The starting design is a 70-residue helical minibinder, modelled against a thioredoxin family protein from Streptococcus equi.

Starting design: NLDFDYDNLTEEEFERVFEYMRRYFGERFMRAGNLPYDPEEELSEEEIRRIFRENLSQFVRLYRRRRRNQ

Target: MTAKQATTSTRSVTSRDHSYRTCVQSLTKASLEEINSQSSEDRFYLLYVGRESCPFCRDFCPRLADAIQVTKAKVYYLDTEHKSKALHEFADRFHIHSIPKLLVLRQGRLIKAFDNTNTDDKALISFLEAYQNDSTSATS

Modelled complex:
Amino acid sequence: MTAKQATTSTRSVTSRDHSYRTCVQSLTKASLEEINSQSSEDRFYLLYVGRESCPFCRDFCPRLADAIQVTKAKVYYLDTEHKSKALHEFADRFHIHSIPKLLVLRQGRLIKAFDNTNTDDKALISFLEAYQNDSTSATS
Amino acid sequence: NLDFDYDNLTEEEFERVFEYMRRYFGERFMRAGNLPYDPEEELSEEEIRRIFRENLSQFVRLYRRRRRNQ
Repeated sequence: MTAKQATTSTRSVTSRDHSYRTCVQSLTKASLEEINSQSSEDRFYLLYVGRESCPFCRDFCPRLADAIQVTKAKVYYLDTEHKSKALHEFADRFHIHSIPKLLVLRQGRLIKAFDNTNTDDKALISFLEAYQNDSTSATS
Repeated sequence: NLDFDYDNLTEEEFERVFEYMRRYFGERFMRAGNLPYDPEEELSEEEIRRIFRENLSQFVRLYRRRRRNQ
């Protein structure tokens, strides 16, 4: 995205820039290199994929941040504001064609993606709870 | 209620909602969530419908917010 097109042409549903920036503080921003390395491990890796210039992301991220506060889930953030070949390859690999996305990765594979058609306010909380790395013993 | 309306759209109803939202938000908005995004690349009708269907709840939430905040 050129700076000319990113700064002047997007019609925003809301202009709450600090709201998005505040929401992503609940997440851990990660590079694609870190994501590729850490998501290859044998544990759940929760990844939010989005960008500030996308109005759908500006709507989604506050809901995600609220769910993170409730669950204390560790969620990483891939910022897609700037195009790159590596980002294109990542999107192709996991068949990601639109944002926002909330993904569960493990051992280099996509395990599950949050269903963005679900309007239940508690759906994000339930999703994060289902895919936290379990600190509870599996003896029961 | 909202979940049932959008979970149970007939194809005819989907097309009406899609055309309304497309007119309301505009073409640039309909593809704002595309990944990878290229402003010079045109998307097919099928691609735009796919993005809309995949993010229907968010389109509805944004539409309501705009109407409430006018």

The binder meets the target with helix 2, helix 3 and the loop between them. On helix 2, Phe29 rests against target Pro55 and Phe56, and Gly33 hydrogen-bonds, backbone to backbone, with target Ile99. In the loop, Leu35 pairs its backbone with that of target His97 and tucks its side chain among target Thr80, Ala91, Ile96, Ser98 and Ile99. Helix 3 adds more polar contacts: Glu54 forms a salt bridge with target Lys101, Asn55 hydrogen-bonds to target Ser98 and Asn116, and Arg61 and Arg65 both pair with target Asp59. Every structure and every shift in binding here is a prediction, with no measurement behind it.

Each step changes binder residues in the running best, initially the starting design, and is judged against it. The first combines Asp3Val, Asp38Ser and Arg65His, and ranks far worse. The variant cannot be placed reliably on the target, so only the old contacts offer clues. Of the two loop residues, Asp3 has no stable partner and Asp38 just grazes target Lys83. Arg65 has its salt bridge to target Asp59, which a shorter, mostly uncharged histidine would struggle to keep. That is a plausible cost, though the three changes cannot be separated.

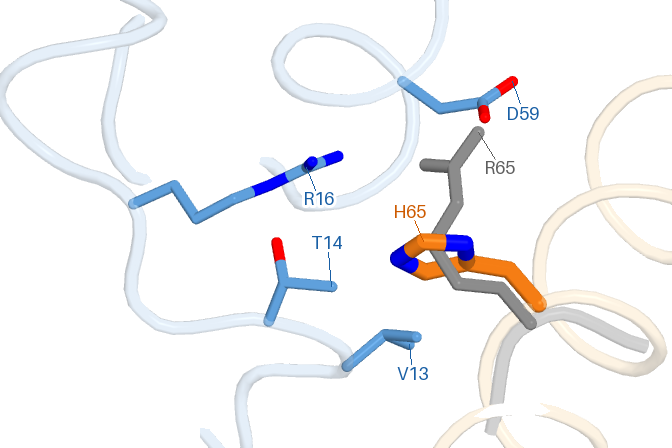
Arg65His, laid onto the earlier design's pose, with the old side chain in gray, the new one in orange, and target residues including Arg16 and Asp59 in blue. Here and below, any dashes link polar atoms that lie close in one sampled model; the text goes by what most predictions agree on, which may be fewer bonds.

Asp3Tyr, Phe29Ile and Leu35Ser together are predicted to be strongly deleterious. Again, no dependable binding mode emerges. Isoleucine removes the ring that lay on target Pro55 and Phe56, while small, polar serine is a poor substitute for leucine beside target Ile96 and Ile99. Either loss of nonpolar packing could unsettle the interface.

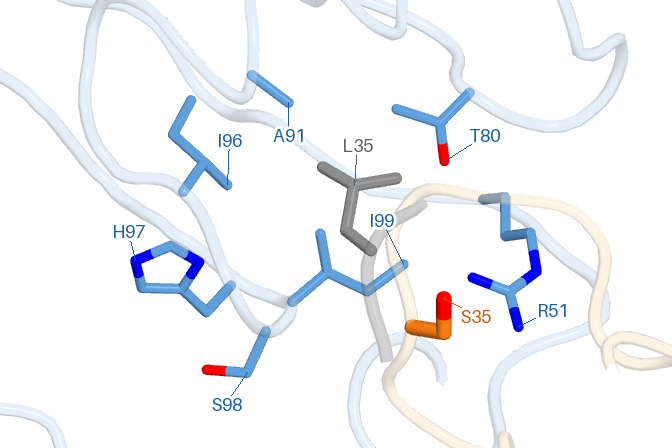
Leu35Ser among target Thr80, Ala91, Ile96, His97 and Ile99.

The next step makes Arg28Ser, Ala32Met and Gln58Tyr, and underperforms badly in silico. In the running best, Arg28 on helix 2 holds no lasting contact, Ala32 sits against target Pro55, and Gln58 on helix 3 leans on target Asn116. Larger side chains at the latter two sites may crowd the interface, but the variant's position is too uncertain to confirm this.

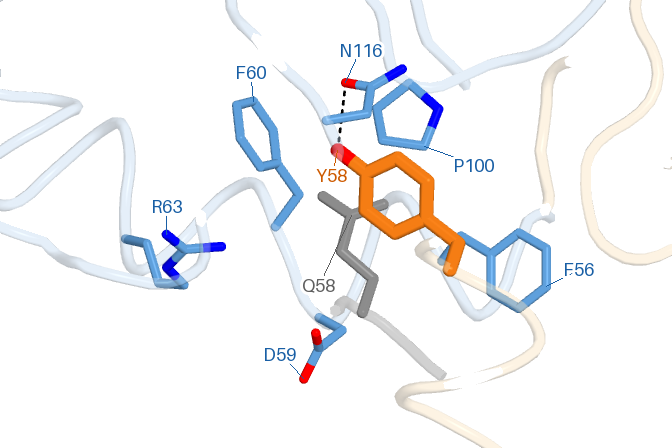
Gln58Tyr with target Phe56, Asp59, Pro100 and Asn116.

With Arg28Leu, Asn55His and Arg61Tyr, the design ranks far worse. It has no convincing placement, and two polar links are at risk. Tyrosine cannot replace the charge that Arg61 offers target Asp59, and a histidine ring may not reproduce the hydrogen bonds from the Asn55 amide to target Ser98 and Asn116.

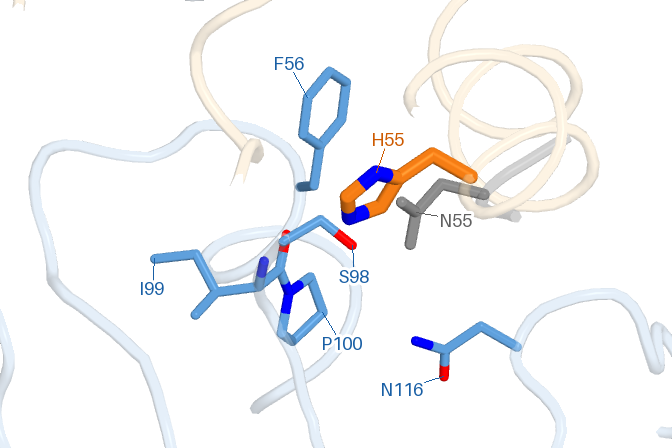
Asn55His, laid onto the earlier design's pose, near target Ser98, Ile99 and Asn116.

Arg28His, Leu62Phe and Arg66Phe, made together, rank worse. Binder positions 28 and 66 have no consistent contact before or after, and Phe62 on helix 3 covers target Pro55, Phe56 and Asp59 as leucine did. The binder shifts, however: Asp38 gains a salt bridge to target Lys83, while Arg50 lets go of target His97 and Leu35 leaves target Ser98. Making room for the bulkier ring at 62 is one possible cause. The starting design remains the running best.

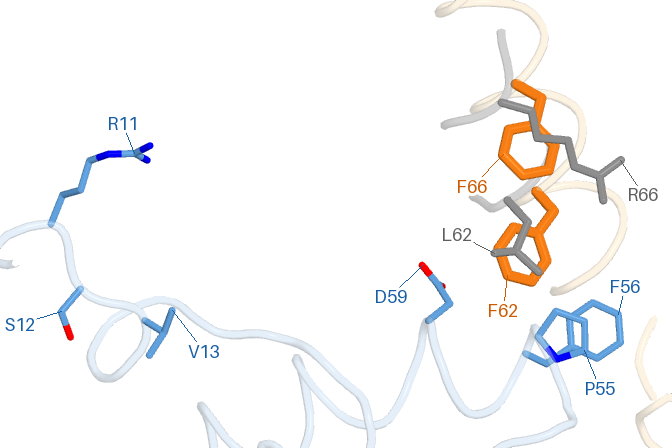
Leu62Phe and Arg66Phe with target Arg11, Val13, Pro55, Phe56 and Asp59.

Pairing Met30Leu with Gln58Ser is predicted to be beneficial. Where Gln58 simply leaned on target Asn116, serine hydrogen-bonds to target Asp59 and Asn116 and fits against target Phe56. Leu30 on helix 2 brushes that same ring, whereas methionine had no regular contact. Nearby, binder Ser57 gains a hydrogen bond to target Asn116, though bonds from Asn34 to target Arg51 and from Arg50 to target His97 lapse. A short polar side chain seems well matched to position 58, but the gain belongs to the pair, and both changes are carried forward.

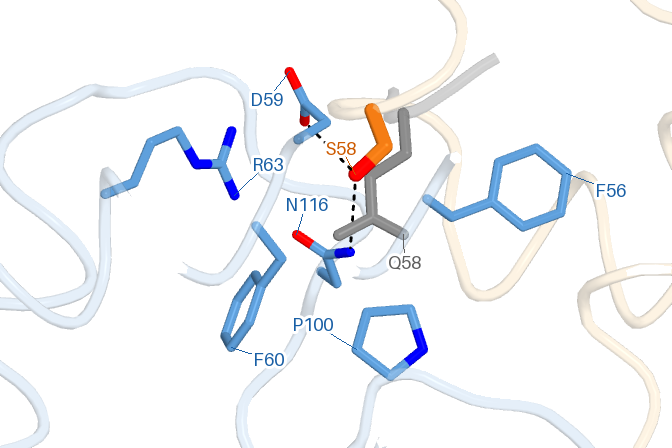
Gln58Ser with target Phe56, Asp59, Arg63 and Asn116.

Leu35Lys, on its own, ranks far worse than this new running best. The binder no longer settles into a clear position, and here a single change is responsible. Leucine lies among target Ala91, Ile96 and Ile99, so lysine would probably have to shed water from its charged tip with little to compensate it.

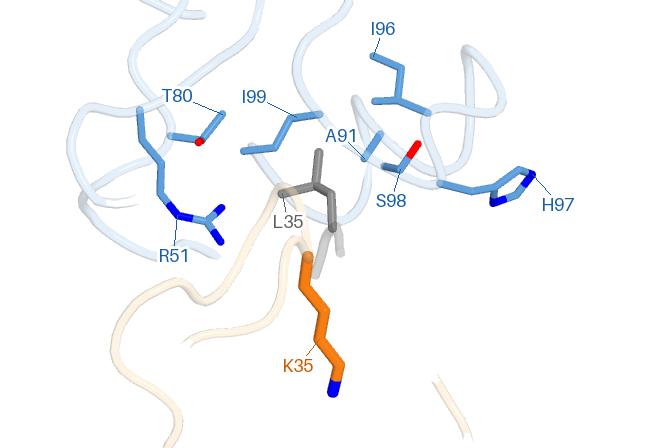
Leu35Lys among target Thr80, Ala91, Ile96 and Ile99.

A step on helix 3, with Asn55Tyr, Leu56Phe and Arg61Glu, is predicted to be strongly deleterious. Tyr55 actually spreads widely, over target Phe56, Ser98, Ile99, Pro100 and Asn116, but gives up asparagine's hydrogen bond to the last of these. Binder position 56 loses both its backbone bond to target Asn116 and its contact with target Thr117. Glu61 forfeits the salt bridge that arginine makes to target Asp121 in the running best, and brings a like charge near target Asp59. Extensive contacts at one residue can thus accompany a much poorer design.

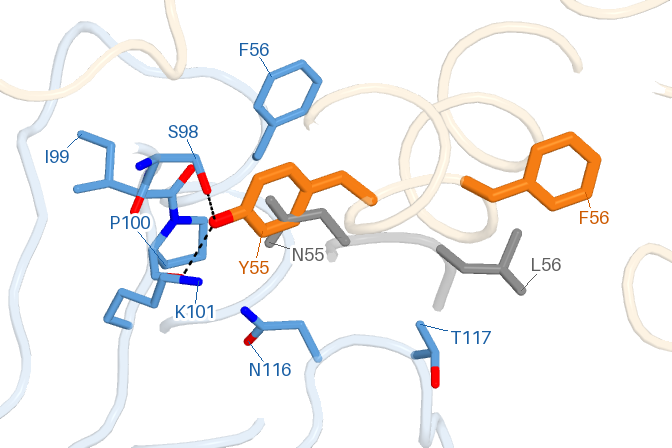
Asn55Tyr and Leu56Phe with target Ser98, Ile99, Pro100, Asn116 and Thr117.

Arg50His is predicted to be neutral. At this helix 3 site, histidine lies against target His97 as arginine does, and adds a hydrogen bond to target Ser98. Binder Glu54 loses its own bond to that serine, so the exchange may be about even. The running best keeps arginine.

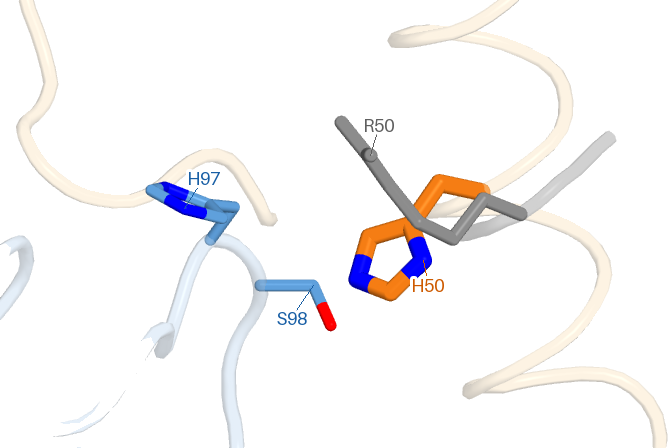
Arg50His beside target His97 and Ser98.

The combination of Phe29Asp, Leu35Phe and Arg50Phe underperforms in silico. Phe35 keeps the backbone bond to target His97 and reaches further, to target Leu87 and Phe90, suggesting that the site has room for a larger nonpolar group. Asp29, however, only skims target Pro55 and Phe56, and Phe50 hardly reaches target His97. Trading an aromatic ring for a charge beside a nonpolar patch could outweigh anything gained at 35.

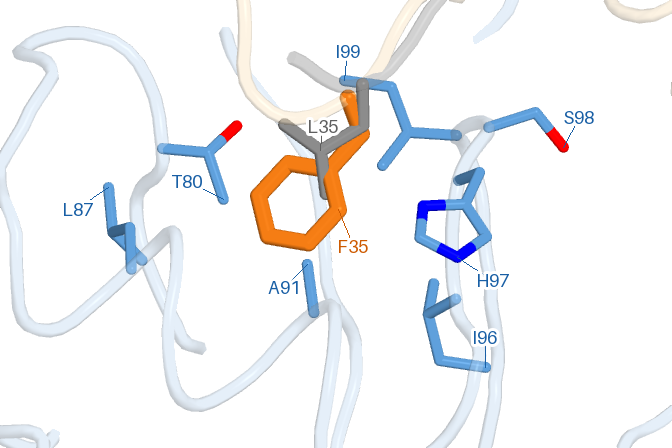
Leu35Phe with target Thr80, Leu87, Ala91, Ile96 and Ile99.

The single change Glu54Lys ranks far worse, leaving no trustworthy model of the complex. Glutamate hydrogen-bonds to target Ser98 and forms a salt bridge with target Lys101. Reversing its charge would set two lysines face to face, which likely turns attraction into repulsion.

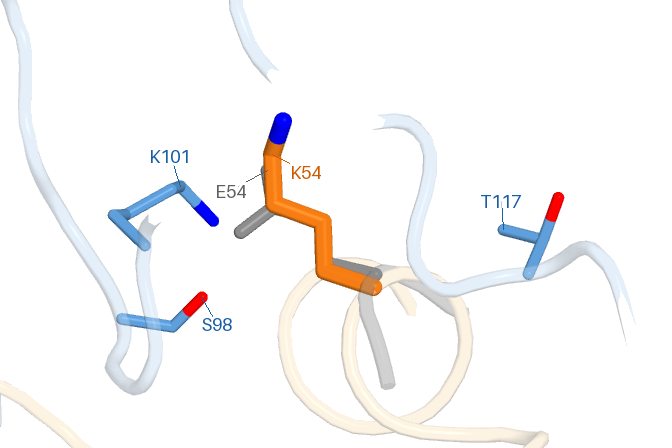
Glu54Lys, laid onto the earlier design's pose, with target Ser98, Lys101 and Thr117.

Ser58Leu is predicted to be highly deleterious, and the binder's placement becomes uncertain. Leucine has no hydroxyl to offer target Asp59 and Asn116, and it needs more room beside target Phe56. Taken with the glutamine and tyrosine versions, this suggests that position 58 is best served by a side chain both small and polar.

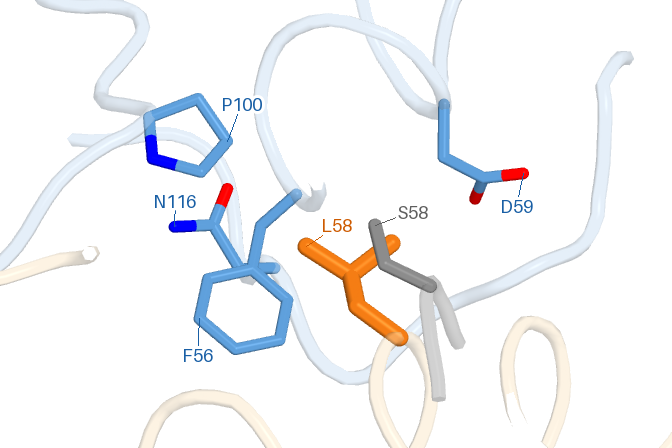
Ser58Leu with target Phe56, Asp59, Pro100 and Asn116.

Next come Asn34Thr, Asn55Met and Leu62Ile, which together rank worse. Thr34 in the loop makes a backbone hydrogen bond to target Arg51, and Ile62 keeps leucine's contacts while adding target Pro55. The clearest loss is at Met55, which touches target Pro100 but drops the hydrogen bonds to target Asn116 and the backbone of target Ile99. Every variant lacking Asn55 has fared poorly, although each carries other changes too.

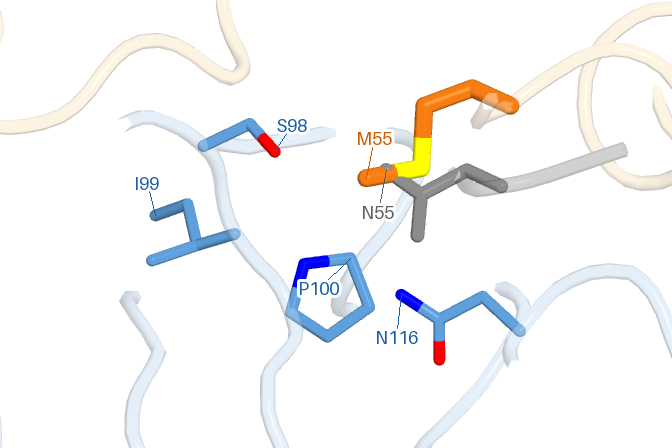
Asn55Met with target Ser98, Ile99, Pro100 and Asn116.

Phe59Ala outperforms the running best in silico. This helix 3 phenylalanine lay against target Phe56, which alanine scarcely reaches, so the local contacts do not explain the gain. Removing the ring may let the binder seat itself differently. In its loop, Asn34 regains the backbone bond to target Arg51, Leu35 reaches target Leu87, and Asp38 forms a salt bridge with target Lys83. Hydrogen bonds from Asp7 to target Thr119 and from Tyr37 to target Lys83 are lost. Ala59 is carried forward.

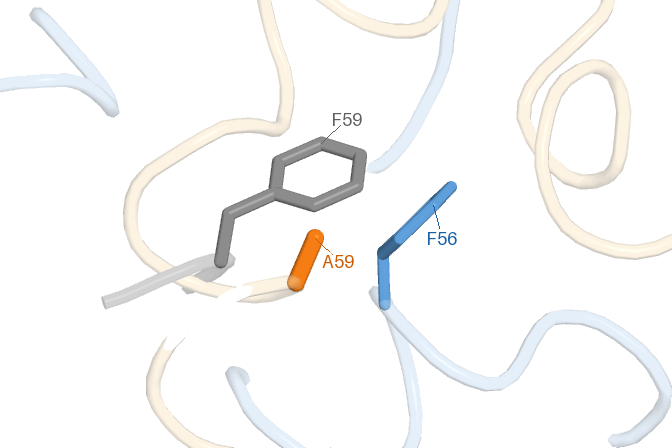
Phe59Ala beside target Phe56.

Adding Ala32Lys, Pro36Asn and Ser57Gly gives a design that ranks better. Lys32 retains alanine's backbone bond to target Arg51 and its contact with target Pro55. Asn36 in the loop stays against target His88 and adds a hydrogen bond that proline's side chain cannot make. On helix 3, where Ser57 had only glancing contacts, Gly57 pairs its backbone with that of target Asn116, perhaps because it can approach more closely. Binder Leu30 also settles onto target Phe56, and Arg50 recovers its hydrogen bond to target His97. No one change can be given the credit, and all three join the running best.

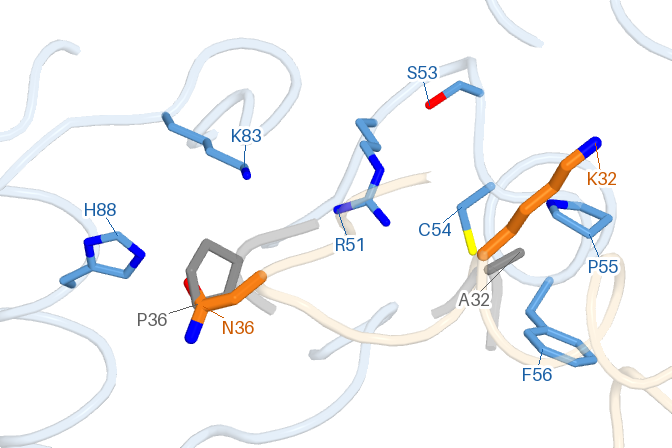
Ala32Lys and Pro36Asn with target Arg51, Pro55, Lys83 and His88.

Met21Phe ranks about the same. Neither side chain at this helix 1 position engages the target consistently, which fits the lack of effect. Methionine stays.

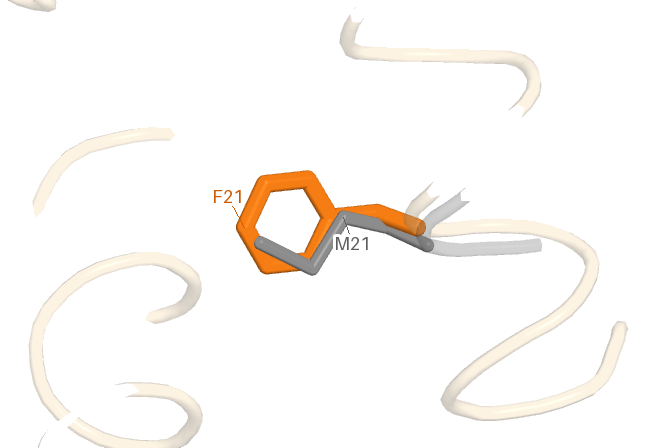
Met21Phe, with no target residue close enough to be drawn.

Tyr37Gln is predicted to be neutral. The loop tyrosine only grazes target Arg51 and Lys83, whereas glutamine rests on that arginine and hydrogen-bonds to target Ser53. Meanwhile binder Leu30 loses its packing against target Phe56, possibly offsetting the gain. The change is not kept.

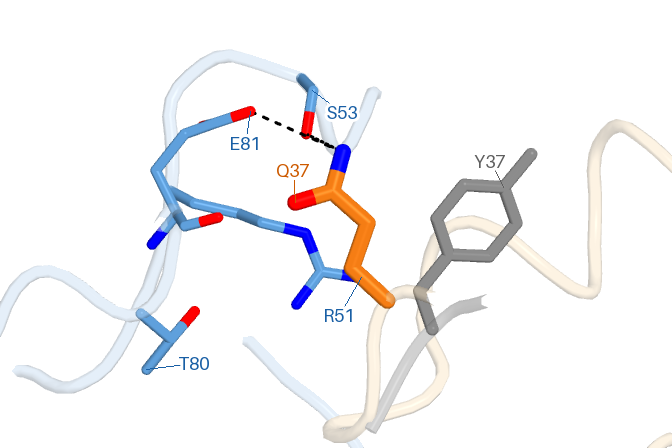
Tyr37Gln with target Arg51, Ser53, Thr80 and Glu81.

The best design overall carries Met30Leu, Ala32Lys, Pro36Asn, Ser57Gly, Gln58Ser and Phe59Ala. It ranks far better than the starting design, and its interface is predicted with confidence.

Final design: NLDFDYDNLTEEEFERVFEYMRRYFGERFLRKGNLNYDPEEELSEEEIRRIFRENLGSAVRLYRRRRRNQ

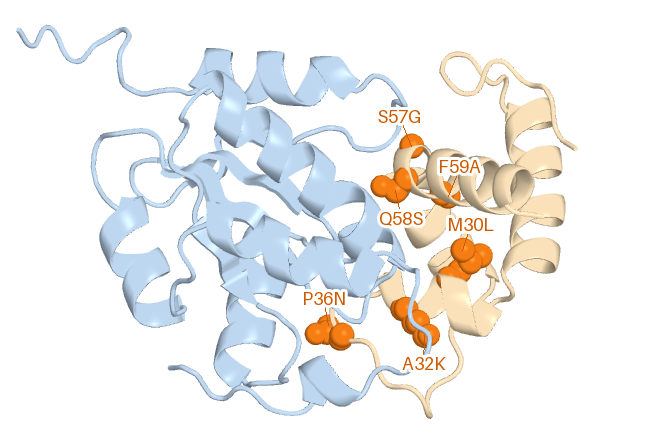
The whole final complex, with the target in pale blue, the binder in pale orange, and side chains that differ from the start as orange spheres.

Against this target, the predictions favor a binder that covers two nonpolar patches. Binder position 35 needs a hydrophobic side chain such as leucine for target Leu87, Ala91, Ile96 and Ile99, with the surrounding backbone bonded to target Arg51, His97 and Ile99. Binder Phe29, Leu30 and Leu62 cover the patch at target Pro55 and Phe56, though none was changed alone.

Along helix 3, they favor an acidic residue at 54 facing target Lys101, a small polar one at 58 between target Asp59 and Asn116, and alanine over phenylalanine at 59. Grouped changes give more tentative support to the binder's hydrogen-bonding Asn36 and Asn55, to Gly57, and to Arg61 and Arg65 near target Asp59. Binder positions 21, 37 and 50 each tolerate the single change tried there. The main things to avoid, by these predictions, are a charge buried at 35, a positive charge at 54, and bulk at 58.